# Replacements in an antibody Fv directed at a DUF721 protein

The target was a DUF721 domain-containing protein from Saprospiraceae.

Target sequence: MKRNNDQPISEVLKAFSEQTAFKDKLAMKKIETVWLQLYSSLVKDHTTKIYVKQNKVSIYINSSVLKKELLLNKNKILDQMNANLKEFVIEELEFR

Starting Fv, numbered sequentially along each chain: VH: EVQLVESGGGLVQPGGSLRLSCAASGFTISDYRMDWVRQAPGKGLEWVADVIIFLSMTIYNQRFKGRFTLSVDRSKNTLYLQMNSLRAEDTAVYYCARPGDGRPFIEYWGQGTLVTVSS VL: DIQMTQSPSSLSASVGDRVTITCKASQDIDDSLAWYQQKPGKAPKLLIYSADSLQTGVPSRFSGSGSGTDFTLTISSLQPEDFATYYCQQYLGRPLTFGQGTKVEIK

All structures were predictions, and whether a replacement strengthened, weakened or maintained binding was decided by computation rather than measurement.

## VH F105Y

The VH F105Y mutant was inferior by the score to the starting design, which served as the reference. F105, in CDR-H3, had no persistent target contact, yet adding a hydroxyl left the complex without a reliable model. The contacts did not explain why.

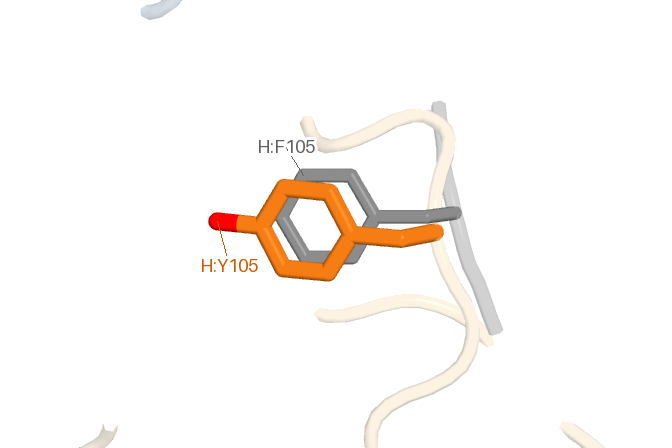
VH F105Y, with no target residue near enough to draw; close-ups show the old side chain in gray, the new in orange and target residues in blue. These views use one predicted model apiece and draw its polar contacts as dashes; some don't hold up in repeat predictions, and the text doesn't count them.

## VH F105Y, VL S32L and VL L92Y

Combining VH F105Y with VL S32L and L92Y scored as inferior to the reference. S32 in CDR-L1 had hydrogen-bonded to target Q37, which a leucine side chain cannot do, while L92 in CDR-L3 had only grazed target T33, L36 and Q37. The mutant could not be placed with confidence.

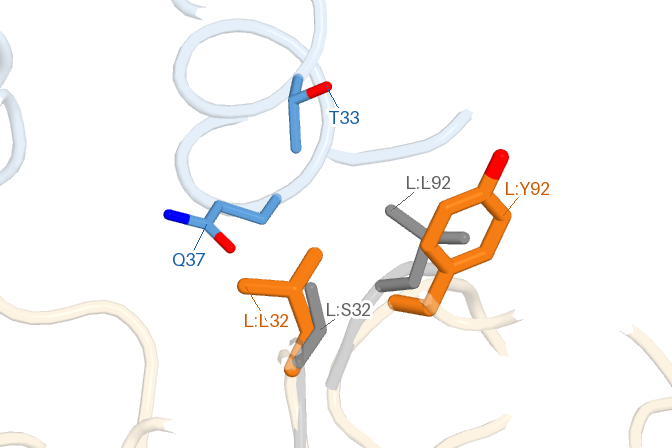
VL S32L and L92Y beside target T33 and Q37.

## VL S32V

On its own, VL S32V was inferior by the score. Valine removed the hydroxyl available to target Q37, and no dependable binding mode emerged. I inferred that this position preferred a small polar group to a hydrophobic one.

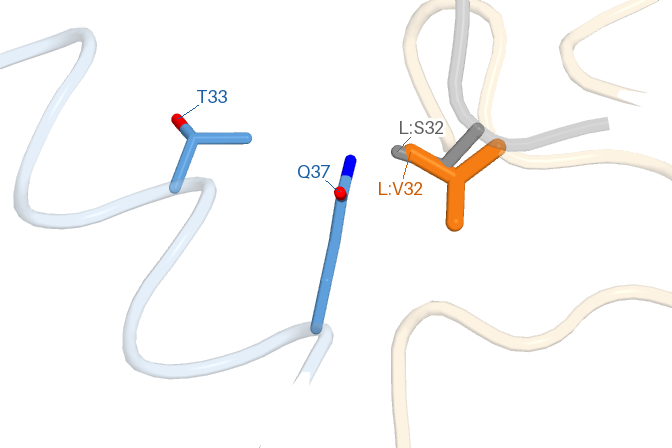
VL S32V beside target T33 and Q37.

## VH D31N, M34L and M57E

The score rated VH D31N, M34L and M57E together as inferior. In CDR-H1, the salt bridge from D31 to target K76 became a hydrogen bond, and position 34 stayed out of the interface. In CDR-H2, M57 had rested against target L42 and V43, whereas glutamate kept only L42. VH F54 also lost its backbone hydrogen bond to target N73, and VH I59 its packing on L42. A charge beside this hydrophobic patch was a plausible cost, though it was not tested separately.

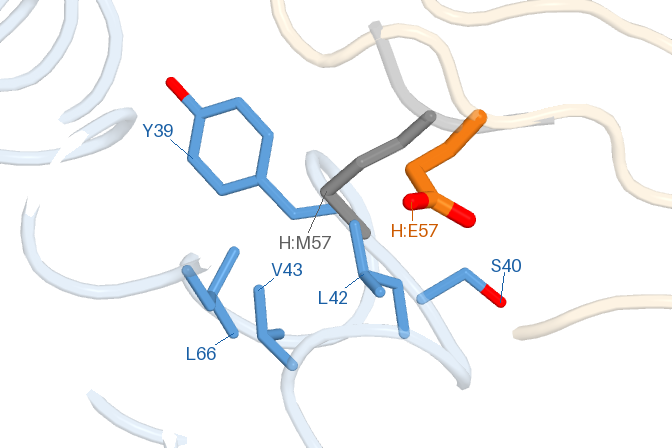
VH M57E among target Y39, S40, L42, V43 and L66.

## VH T58A, VH P104N and VL Y91D

A mutant carrying VH T58A, VH P104N and VL Y91D proved inferior by the score. P104 had packed against target Q37 and L38, and Y91 against Q37. With both made small and polar, the Fv adopted a different pose: N104 brushed target L72, D91 had no lasting partner, and position 58 traded a marginal contact with target L42 for one with K76. The two rings may have helped seat the Fv.

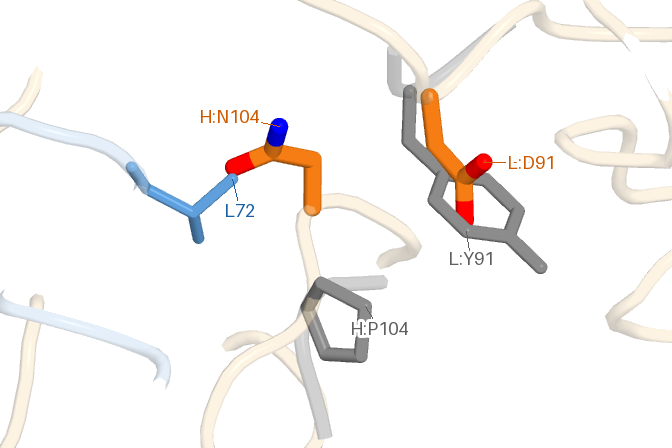
VH P104N and VL Y91D with target L72, the old binder superposed on the new pose.

## VL L92R

VL L92R gave an inferior score. The leucine had made only glancing contact with target T33, L36 and Q37, but arginine left the pose uncertain. Perhaps a long, charged side chain fitted poorly there.

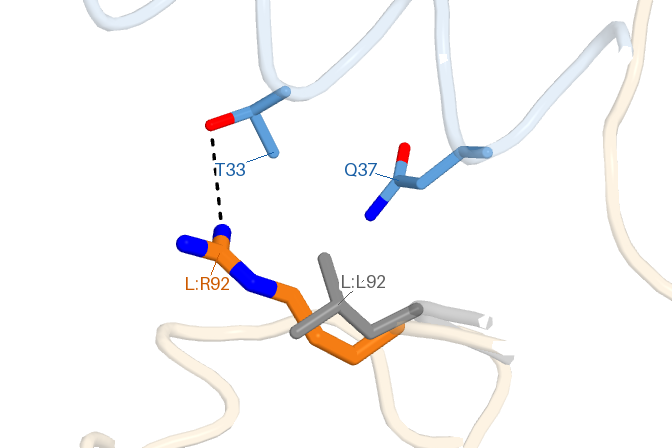
VL L92R beside target T33 and Q37.

## VH D31T

VH D31T was about level with the reference by the score and was not retained. The salt bridge to target K76 gave way to a backbone hydrogen bond with the same residue, suggesting that the negative charge was dispensable.

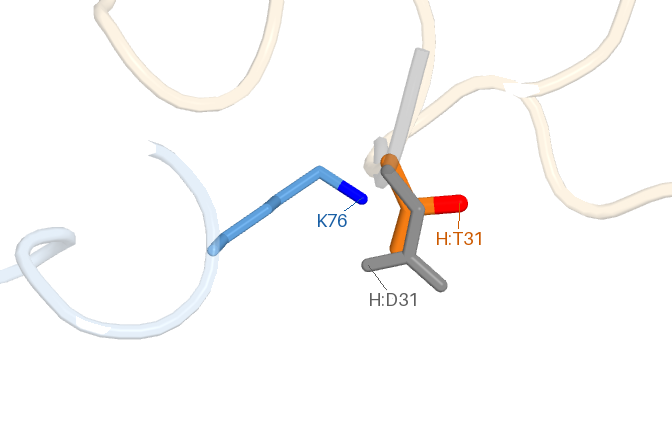
VH D31T beside target K76.

## VH R103Q

With VH R103Q the score was essentially unchanged, and the reference stood. This CDR-H3 arginine had skimmed target L38 and N84; glutamine did likewise and also brushed A83. Such a peripheral contact apparently had little need of a charge.

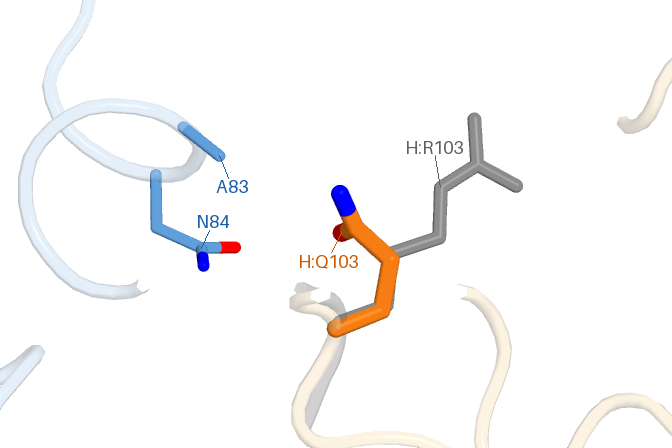
VH R103Q beside target A83 and N84.

## VH F54L

The single replacement VH F54L was far inferior by the score. F54 had lain against the target helix bearing N73, K76 and Q80, with a backbone hydrogen bond to N73. Leucine gave no trustworthy pose, so hydrophobicity alone seemed insufficient without the ring's broad, flat surface.

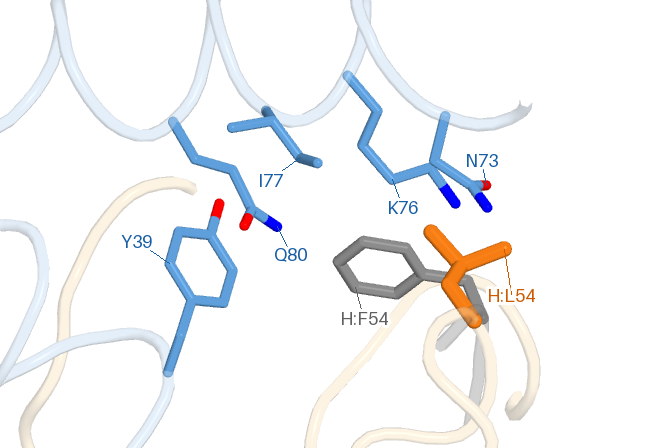
VH F54L superposed on the earlier design's pose, with target Y39, N73, K76, I77 and Q80.

## VH D31N, R33K and F54Y

Together, VH D31N, R33K and F54Y scored as greatly inferior. They altered the salt bridge to target K76, a faint contact with Q37 and the ring lying on N73, K76 and Q80. Tyrosine's hydroxyl might have been awkward to bury, but without a credible pose I could not apportion the loss.

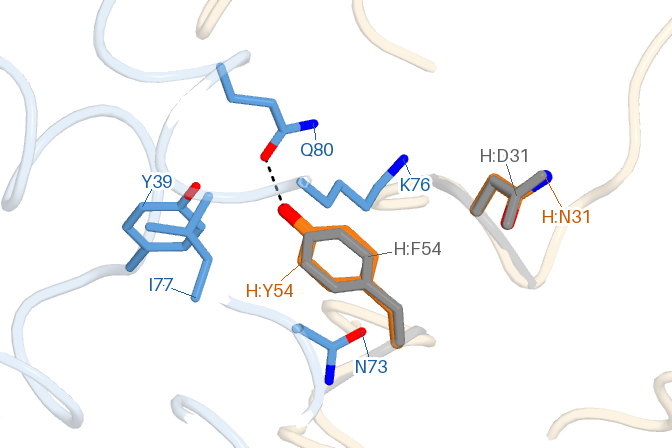
VH F54Y and D31N with target Y39, N73, K76, I77 and Q80.

## VH L55F, VL D31R and VL Y91N

By the score, the combination of VH L55F, VL D31R and VL Y91N was markedly inferior. L55 had nestled among target Y39, E69, L70 and N73, VL D31 had lain just within reach of K86, and Y91 had packed on Q37. The mutant had no well-defined placement. Crowding at VH 55, repulsion from K86 and loss of the tyrosine ring were all possible causes.

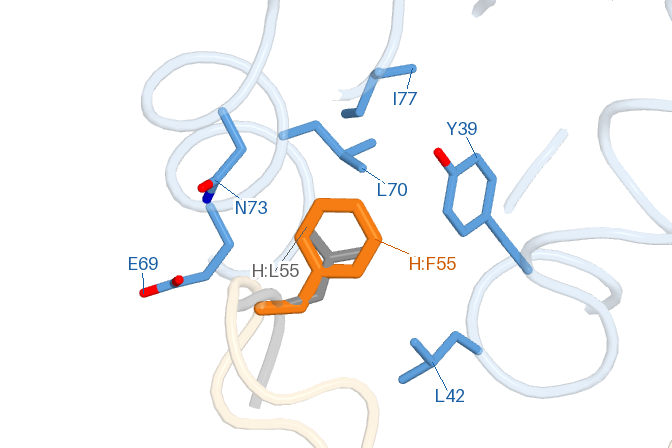
VH L55F among target Y39, L42, E69, L70, N73 and I77.

## VH I52D, F54M and R103K

The VH I52D, F54M and R103K mutant came out inferior by the score. Aspartate gave up the isoleucine's packing on target Y39. Methionine still reached target N73 and K76, but lost Q80 and the backbone hydrogen bond to N73. New hydrogen bonds, from K103 to the backbone of target A83 and a backbone bond between VH D31 and K76, apparently did not compensate.

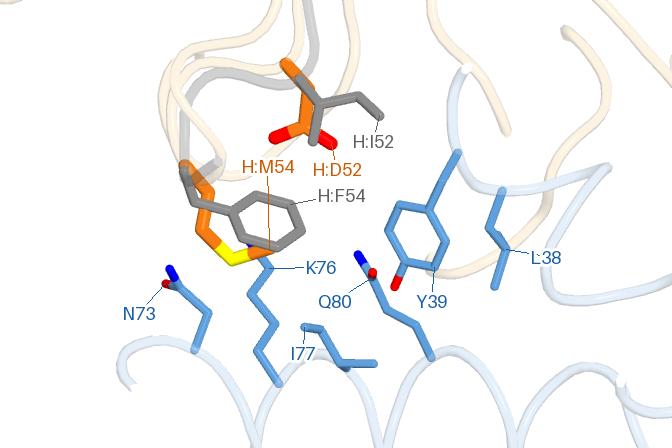
VH F54M and I52D with target L38, Y39, N73, K76, I77 and Q80.

## VH F54Q, VH G102L and VL R94S

Introducing VH F54Q, VH G102L and VL R94S made the design far inferior by the score. G102 had formed a backbone hydrogen bond with target N84, and R94 had packed on S40. The new complex could not be modelled reliably. Given VH F54L, I suspected the missing ring, though the other replacements could have contributed.

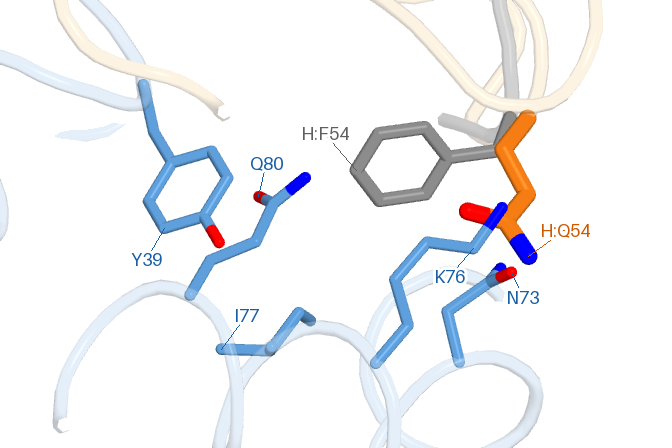
VH F54Q superposed on the earlier design's pose, with target Y39, N73, K76, I77 and Q80.

## VH L55F

Tested alone, VH L55F was inferior by the score. Phenylalanine kept target Y39 and L70 and reached I77, but lost E69 and N73, while neighbouring VH F54 lost its backbone hydrogen bond to N73. The bulkier side chain probably shifted CDR-H2 against the helix.

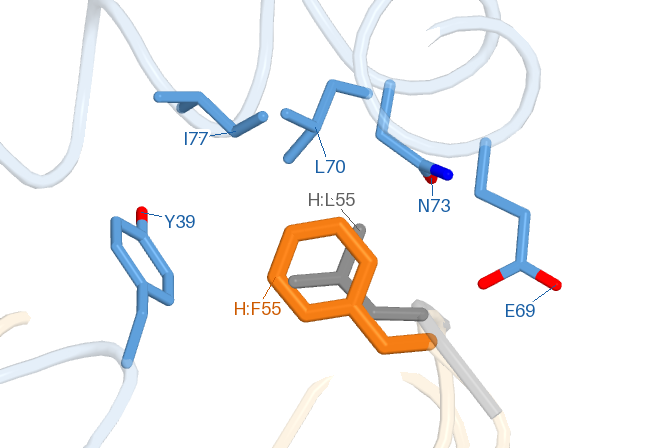
VH L55F among target Y39, E69, L70, N73 and I77.

## VL G93I

VL G93I was superior by the score and became the reference. The CDR-L3 glycine had made no consistent contact, whereas isoleucine packed against target L36. The gain likely came from added hydrophobic contact where there had been no side chain.

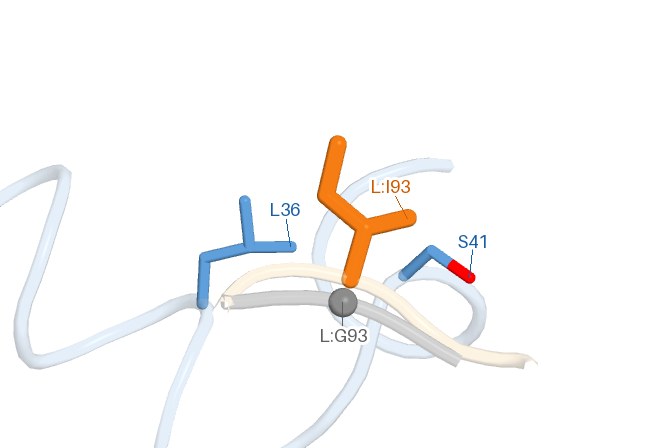
VL G93I beside target L36 and S41.

## VH F54W

Added to that reference, VH F54W scored as superior and was carried forward. In the VL G93I model, phenylalanine had contacted target Y39, N73 and K76; tryptophan kept these and extended to I77 and Q80. The larger ring seemed to outweigh the loss of both the backbone hydrogen bond to N73 and the salt bridge from VH D31 to K76.

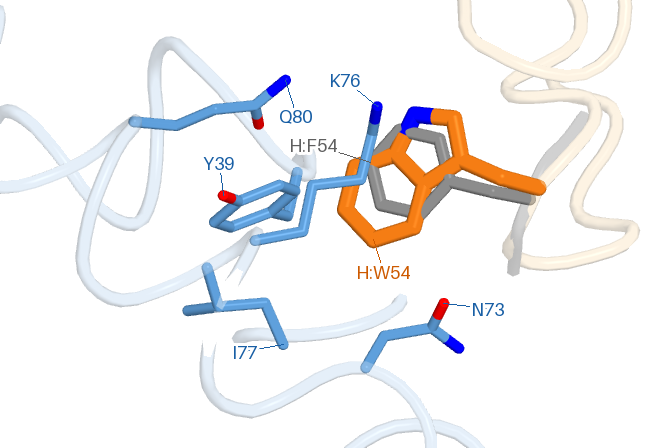
VH F54W among target Y39, N73, K76, I77 and Q80.

## VH R33Q, G102L and F105Y

The score found VH R33Q, G102L and F105Y jointly superior, and all three entered the reference. L102 kept the backbone hydrogen bond to target N84 and added packing on D79, Q80 and A83, while Q33 and Y105 had no stable target contact. VH R103 gained a hydrogen bond to the backbone of A83, and VL Y91 a backbone bond with Q37. In CDR-H2, L55 exchanged target E69 for N73, W54 lost Q80 and M57 lost V43.

The leucine offered the most direct explanation, but no mutant isolated it. Both G102L and F105Y had appeared in inferior mutants, so context evidently mattered.

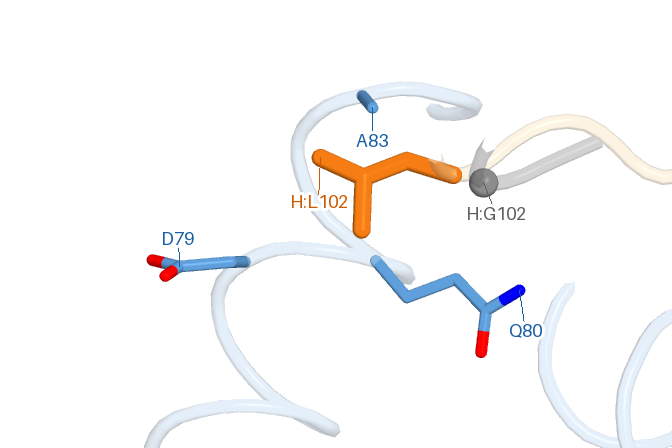
VH G102L beside target D79, Q80 and A83.

## VH L55I

VH L55I was inferior to the updated reference by the score. Leucine had packed on target Y39 and N73, whereas isoleucine only grazed these and E69. Branching nearer the backbone presumably spoiled the fit, despite gains from VH R103 to target N84, VH P104 to L38 and VL Y91 to Q37.

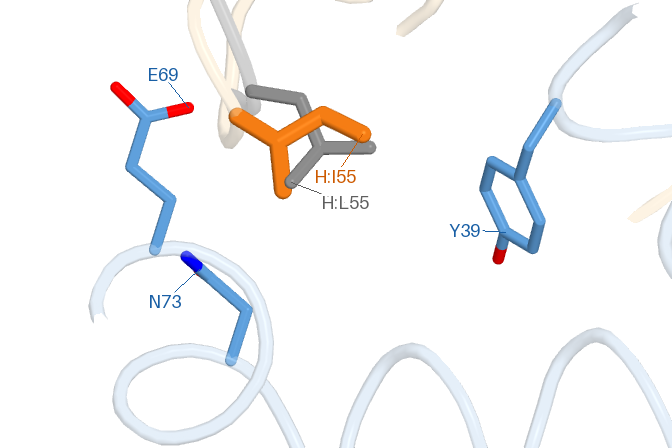
VH L55I beside target Y39, E69 and N73.

## The resulting design

The best design carried VH R33Q, F54W, G102L and F105Y with VL G93I. It was far superior to the start by the score, and its interface was predicted with confidence.

Final sequence: VH: EVQLVESGGGLVQPGGSLRLSCAASGFTISDYQMDWVRQAPGKGLEWVADVIIWLSMTIYNQRFKGRFTLSVDRSKNTLYLQMNSLRAEDTAVYYCARPGDLRPYIEYWGQGTLVTVSS VL: DIQMTQSPSSLSASVGDRVTITCKASQDIDDSLAWYQQKPGKAPKLLIYSADSLQTGVPSRFSGSGSGTDFTLTISSLQPEDFATYYCQQYLIRPLTFGQGTKVEIK

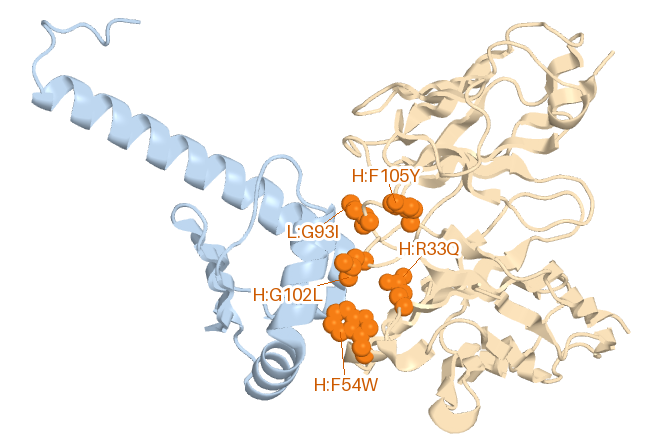
The whole final complex, with the target pale blue, the binder pale orange and side chains that differ from the start as orange spheres.

## What the target wanted

The predictions favored hydrophobic side chains fitted to a largely helical surface. CDR-H2 supplied tryptophan at VH 54 against target Y39, N73, K76 and I77, leucine at 55 on Y39 and N73, isoleucine at 52 on Y39 and methionine at 57 on L42. In CDR-H3, L102 covered target D79, Q80 and A83, with hydrogen bonds from positions 102 and 103 to N84 and A83.

Target Q37 was held by VH P104 and by hydrogen bonds from VL S32, Y91 and R94, while VL D31 formed a salt bridge with target K86. Isoleucine was favored over glycine at VL 93, although its contact with target L36 was not among those of the final model. The charges at VH 31 and 103 appeared negotiable in the starting design.

The predictions disfavored leucine at VH 54, phenylalanine or isoleucine at VH 55, valine at VL 32 and arginine at VL 92. On the weaker evidence of combined replacements, they also argued against other non-aromatic residues at VH 54, acids at VH 52 and 57, and removing the rings of VH P104 and VL Y91.